The target is N utilization substance protein B from Enterobacteriaceae.

Its sequence is: MLNTSFLAEQDVKDVDVLYFRELLAGVATNTAYLDGLMKPYLSRLLEELGQVEKAVLRIALYELSKRSDVPYKVAINEAIELAKSFGAEDSHKFVNGVLDKAAPVIRPNKK

Our starting nanobody, numbered sequentially along the chain, is: EVQLVESGGGLVQPGGSLTLSCAASGFNFEYSRMAWYRQAPGKKRELVAYIDYSGKTKYMDSVKGRFTISRDNAKNSVYLQMNSLRAEDTAVYYCAKLSRYAFFLGSDALIYWGQGTLVTVSS

The predicted pose of the binder on its target:
């Protein structure tokens, strides 16, 4: 017997999976560009960033620069949530500090 | 800290109506994805209704035409209007905030739950 709630949730999951495949591919093929967007605002060398901090910043900067369909505050707030969930204790503060400086340059209208 | 507080549950007769409310705090509600889930005894928790930040909605088939999810960004609140209630709608209903990454990463840390509100549909 089919569970009708499964079909509705699976539809949301399928949209998310398609989106994140495209996101990961876009990040992977644009790494140098994305790193260039953040470098002016780093308080330490790129090589000194934690893996979570680096990945989260690349994802957010990709969305801000390449995905106009993603609202400015969605990209930033979701990045901070990822850093809180998977980063070190202060990773979300670091990520927020970098994006606070970089994001307005990428999207001056903050939309 | 994300907080979700459900209210509006209760006892209702078949064919009746209830409105569930969810007051949200601790996050940017305007740009959030919100949902109602329910869990009946002995069953796994299931998605009932979903609404994204743009107002786009999805519903499980068994509630389409009877239930309506809505949001009020000024009040940081999500609602579930439940009409034509049936015995099988009896469950604890949970408000949820869904990070865009939750389903892809499979992380419970990215789905945030309220405490739940009981809905009983009985003669």
């Amino acid at each position: 017997m089919l569970n009708t709630s499964f079909l509705a949730e699976q539809d949301v999951k399928d949209v998310d999976v398609l989106y994140f495949r495209e996101l990961l591919a876009g990040v992977a093929t644009n790494t140098a560009y994305l790193d260039g967007l953040m470098k002016p605002y780093l308080s330490r060398l790129l090589e000194e960033l934690g893996q979570v901090e680096k990945a989260v910043l690349r994802i957010a900067l990709y969305e801000l620069s390449k995905r106009s369909d993603v609202p400015y505050k969605v990209a930033i707030n979701e990045a901070i949530e990822l850093a809180k969930s998977f980063g070190a204790e202060d990773s979300h503060k670091f990520v927020n500090g970098v994006l606070d400086k970089a994001a307005p340059v990428i999207r001056p209208n903050k939309k | 800290e994300v907080q979700l507080v459900e209210s509006g549950g209760g006892l209702v007769q078949p064919g009746g109506s209830l409105t569930l409310s969810c007051a949200a705090s601790g996050f940017n509600f305007e740009y959030s994805r919100m949902a109602w889930y329910r869990q009946a005894p002995g069953k796994k928790r299931e998605l009932v209704a979903y609404i994204d930040y743009s107002g786009k909605t999805k519903y499980m088939d068994s509630v389409k035409g009877r239930f309506t999810i809505s949001r009020d960004n000024a009040k940081n609140s999500v609602y579930l209007q439940m009409n034509s209630l049936r015995a099988e709608d009896t469950a604890v209903y949970y408000c949820a905030k869904l990070s865009r990454y939750a389903f892809f990463l499979g992380s419970d840390a990215l789905i945030y739950w309220g405490q739940g509100t009981l809905v009983t549909v009985s003669s």

Every structure and binding effect here is computed rather than measured.

We begin in the binder's CDR3 with Tyr101 to Phe, and predicted affinity hardly moves. Without its hydroxyl, the ring stays against the target's Phe20 and Leu82, trading Ile59 and Glu78 for Leu23. The starting design remains the running best.

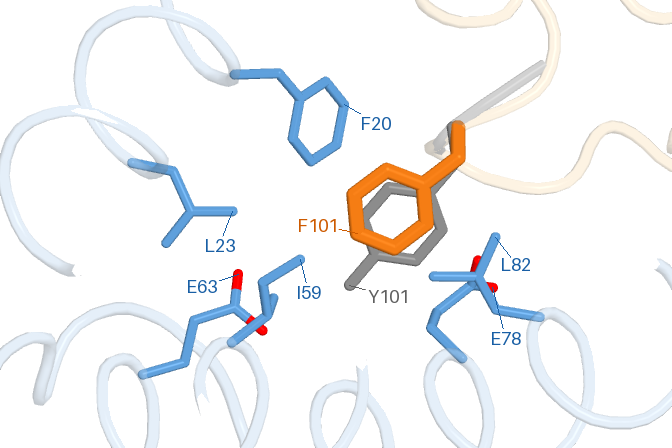
Tyr101 to Phe, with the old side chain in gray, the new in orange, and target residues including Phe20, Leu23 and Leu82 in blue. These views use one predicted model apiece and draw its polar contacts as dashes; the discussion ignores those that don't recur across predictions.

In CDR2, changing Tyr53 to Gln is expected to hurt. The tyrosine lies against the target's Pro71 and Val74, whereas glutamine finds no lasting partner. A flexible polar chain probably covers this hydrophobic patch less well than a ring, so we keep tyrosine.

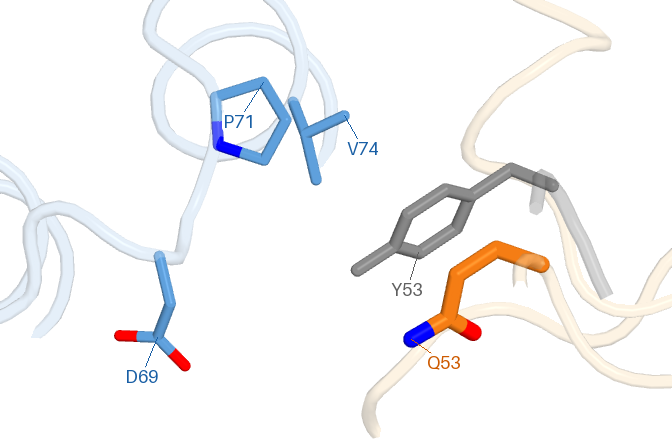
Tyr53 to Gln, beside target Pro71 and Val74.

The mutant with Lys58 to Asn, also in CDR2, is predicted to bind about as well as the running best. Lysine touches the target's Asp11 and asparagine lets go, suggesting that this contact contributes little. The edit is not kept.

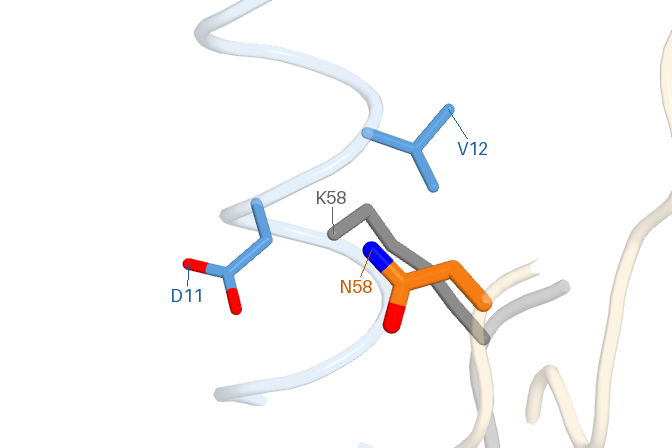
Lys58 to Asn, near target Asp11 and Val12.

Next door, Tyr59 to Val leaves predicted affinity essentially unchanged. Tyrosine only grazes the target's Ala8, so there seems little to lose when valine makes no stable contact. We stay with the starting design.

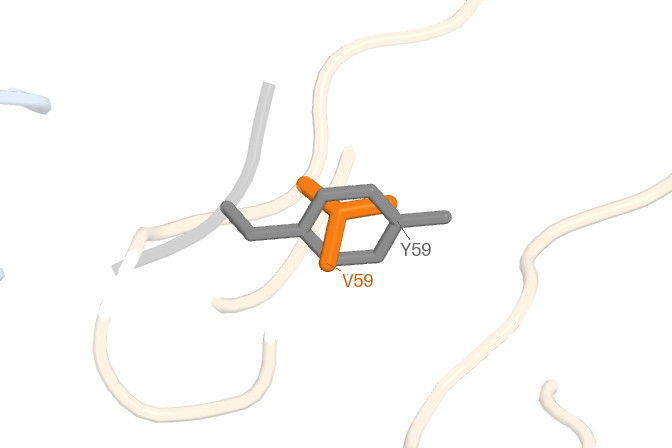
Tyr59 to Val, with no target residue close enough to draw.

Now we pair Tyr53 to Phe with Phe103 to His in CDR3, and predicted affinity decreases. Phe53 preserves the contacts with target Pro71 and Val74. His103 keeps target Val12 and Lys13 but loses Glu9 and Asp16, and the binder's Tyr37 loses its hydrogen bond to that same Glu9. We might suspect the histidine, but this mutant cannot separate the edits. Both are dropped.

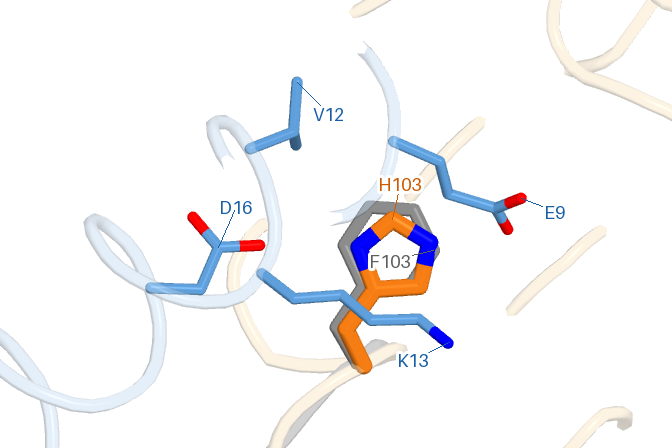
Phe103 to His, among target Glu9, Val12, Lys13 and Asp16.

Another pair, Arg33 to Tyr in CDR1 and Phe104 to Val in CDR3, is expected to help. Position 33 exchanges a salt bridge with target Asp16 for packing against Glu78. At 104, phenylalanine touches target Phe20 and Leu24, while the compact valine settles against Asp16, Val17 and Phe20. The binder's Ala109 also gains a backbone hydrogen bond to target Ser85. The loop may be seating more comfortably, though neither edit can claim the credit alone. This mutant becomes the running best.

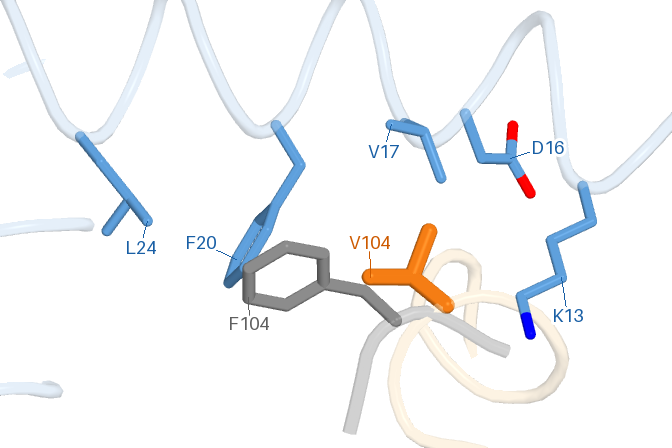
Phe104 to Val, with target Asp16, Val17, Phe20 and Leu24.

On this background we revisit Tyr101 to Phe, and predicted affinity increases. The ring keeps target Phe20 and Leu23 and exchanges Leu82 for Tyr19, a largely nonpolar setting that plausibly suits a ring without a hydroxyl. Notice that the same edit was neutral earlier, so its value appears to depend on the surrounding binder residues. We carry it forward.

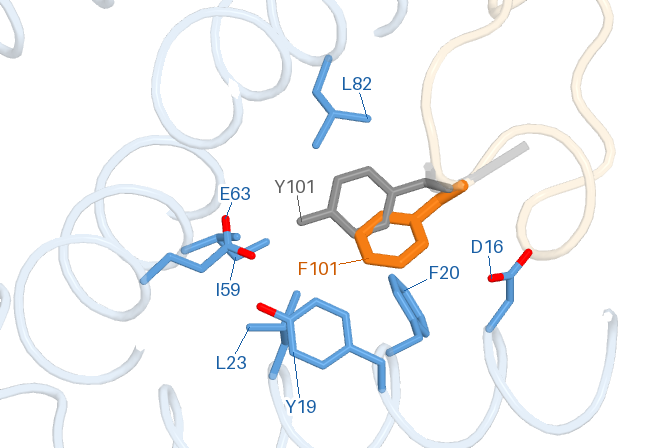
Tyr101 to Phe, with target Tyr19, Phe20, Leu23 and Leu82.

With Arg100 to Phe in CDR3, the nanobody is predicted to bind far worse. Arginine forms a salt bridge with target Glu63 and rests against Glu78. Phenylalanine keeps the backbone hydrogen bond to Glu78, but its ring meets target Asp16 and Tyr19, and the binder shifts position. New packing apparently cannot replace the charge pair, so arginine stays.

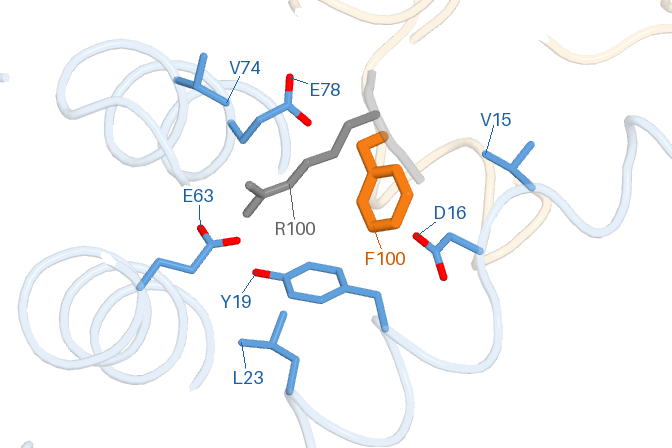
Arg100 to Phe, with target Asp16, Tyr19, Glu63 and Glu78.

Changing Val104 to Leu decreases predicted affinity sharply. Of valine's target partners, Asp16, Val17 and Phe20, leucine retains only Phe20, and the binder's neighboring Leu105 loses its own contact with that ring. Both side chains are hydrophobic, so the likely issue is shape: valine is shorter and branches closer to the backbone. We keep it.

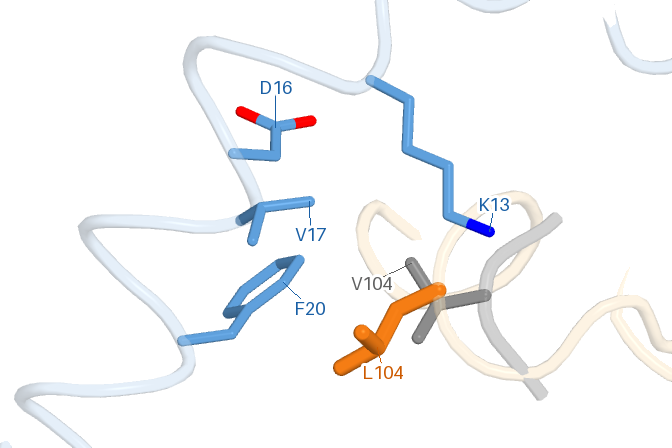
Val104 to Leu, beside target Asp16, Val17 and Phe20.

The mutant combining Asn28 to Trp in CDR1 with Val104 to Tyr is predicted to bind much worse. Tryptophan lies against target Lys73 and Asn77, which asparagine only brushes, but Tyr104 loses target Asp16 and Val17, and the binder sits differently. The echo of leucine suggests that bulk at 104 is a problem, although tryptophan may contribute. Neither edit is kept.

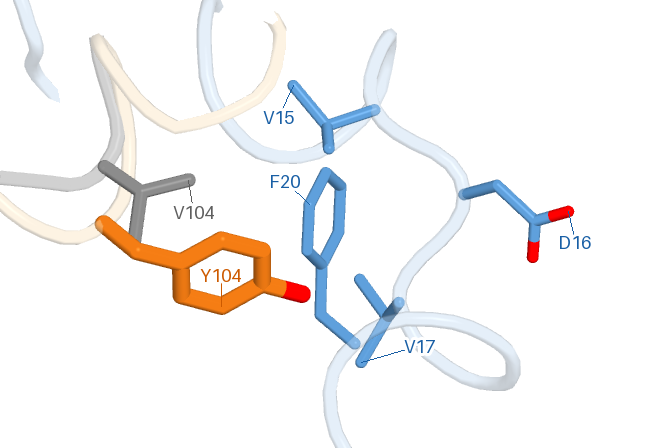
Val104 to Tyr, beside target Asp16, Val17 and Phe20.

Taking Arg100 to Gly is expected to hurt. The backbone hydrogen bond to target Glu78 survives, but the salt bridge to Glu63 disappears and the binder again moves. Two very different replacements now point to the arginine's charge and reach as a likely anchor. The running best stands.

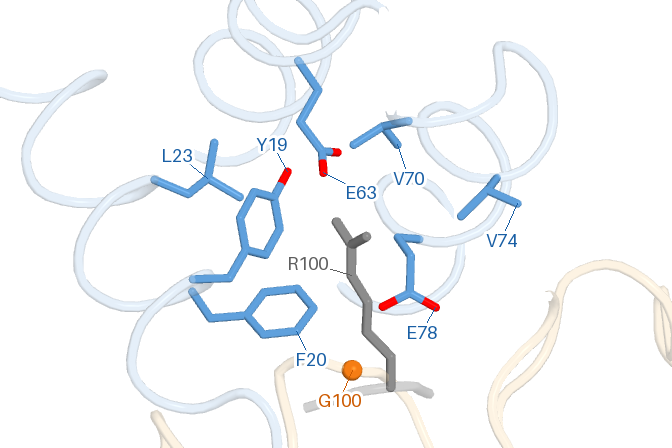
Arg100 to Gly, with target Glu63, Val74 and Glu78.

Further along CDR3, Leu105 to Tyr lowers predicted affinity. Tyrosine keeps leucine's contacts with target Phe20 and Phe86 and adds Leu82, while the binder's Tyr33 comes away from target Glu78. Perhaps fitting the larger ring disturbs packing elsewhere. Leucine stays.

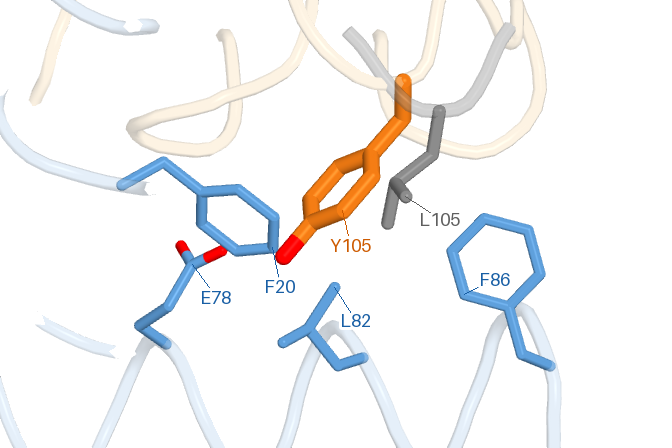
Leu105 to Tyr, among target Phe20, Leu82 and Phe86.

For Phe103 to Tyr, the prediction is weaker binding. In the running best, Phe103 has no persistent target contact, whereas tyrosine reaches Val12 and Lys13. The contacts do not explain the decrease, and we set the edit aside.

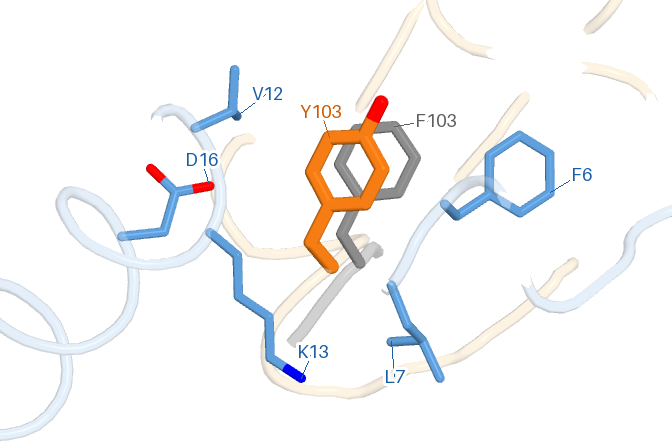
Phe103 to Tyr, near target Val12, Lys13 and Asp16.

Phe103 to His, this time on its own, is also expected to hurt. Unlike the phenylalanine, histidine touches target Lys13 and Asp16 and hydrogen bonds to the latter. Both replacements are more polar, so the cost of shedding water may outweigh their new contacts, but that is conjecture. We retain Phe103.

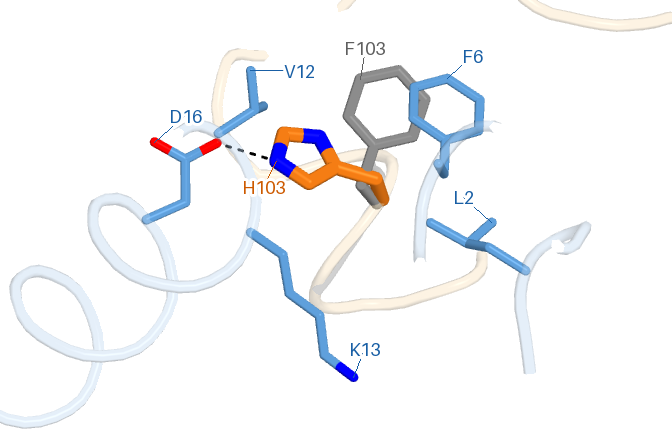
Phe103 to His, near target Val12, Lys13 and Asp16.

Back in CDR1, the mutant with Asn28 to Asp is predicted to bind better. Where asparagine only skims target Lys73 and Asn77, aspartate makes a salt bridge to the lysine and a hydrogen bond to Asn77. The side chain is nearly the same size and no other contacts change, so the added negative charge is the likely cause. This becomes the running best.

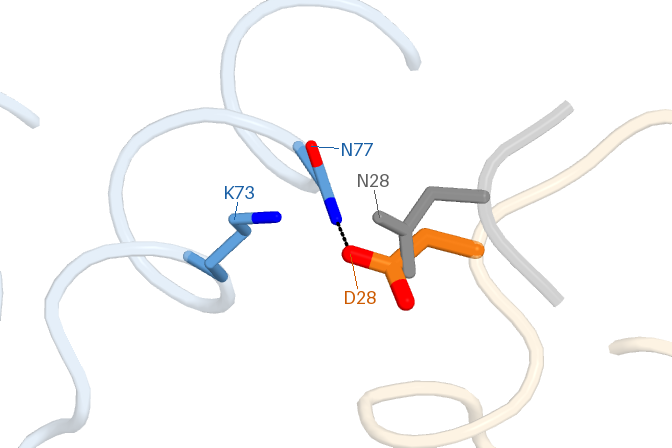
Asn28 to Asp, beside target Lys73 and Asn77.

In CDR3, Ser107 to Leu decreases predicted affinity. Either side chain touches target Phe86, but with leucine the binder's Leu47, Phe101 and Phe103 lose contact with target Ala8, Asp16 and Glu9, respectively. The extra bulk may nudge other parts of the interface apart, and we keep serine.

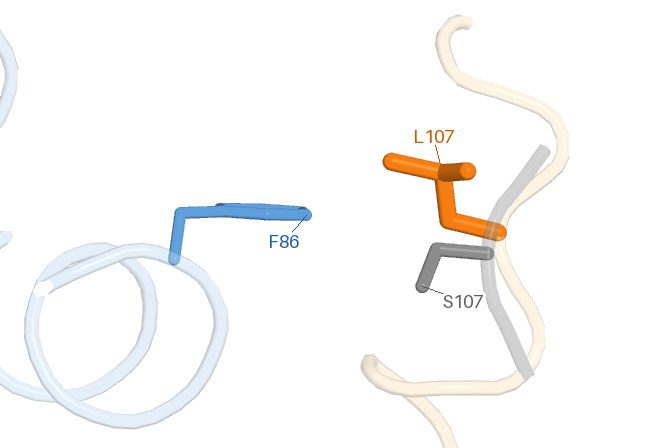
Ser107 to Leu, beside target Phe86.

The best design overall therefore carries Asn28 to Asp, Arg33 to Tyr, Tyr101 to Phe and Phe104 to Val. It is predicted to bind far better than the start, with a confidently modelled interface.

Its sequence is: EVQLVESGGGLVQPGGSLTLSCAASGFDFEYSYMAWYRQAPGKKRELVAYIDYSGKTKYMDSVKGRFTISRDNAKNSVYLQMNSLRAEDTAVYYCAKLSRFAFVLGSDALIYWGQGTLVTVSS

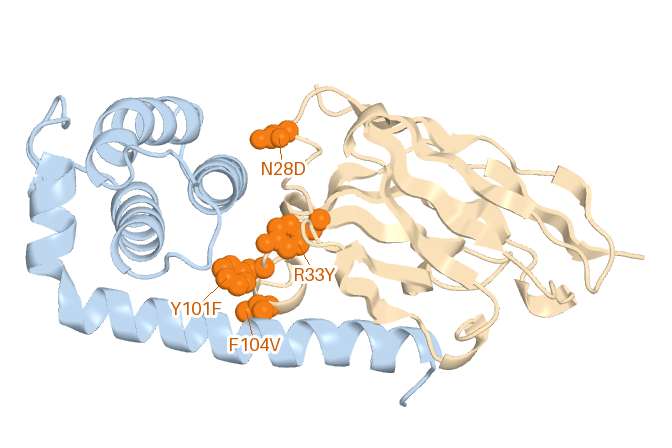
The final complex, with the target in pale blue, the binder in pale orange, and side chains that differ from the start as orange spheres.

So what does this target want from a binder? The predictions favor a closely fitted hydrophobic CDR3 supported by complementary charges. The charges are arginine at binder position 100, facing target Glu63, and aspartate at 28, facing Lys73 and Asn77. Around the target's Phe20, the preferred side chains are phenylalanine at 101, compact valine at 104 and leucine at 105. Tyrosine at 33 rests on target Glu78, though its own contribution is never isolated. An aromatic ring at 53 covers target Pro71 and Val74, and phenylalanine is favored at 103, where the final model places it against target Glu9, Val12 and Lys13.

The same predictions argue against removing the arginine at 100, replacing the ring at 53 with a polar chain, making 103 more polar, or adding bulk at 104, 105 or 107. The edits tried at 58 and 59 make little difference. On this surface, matching size and charge appears to count for more than simply touching more residues.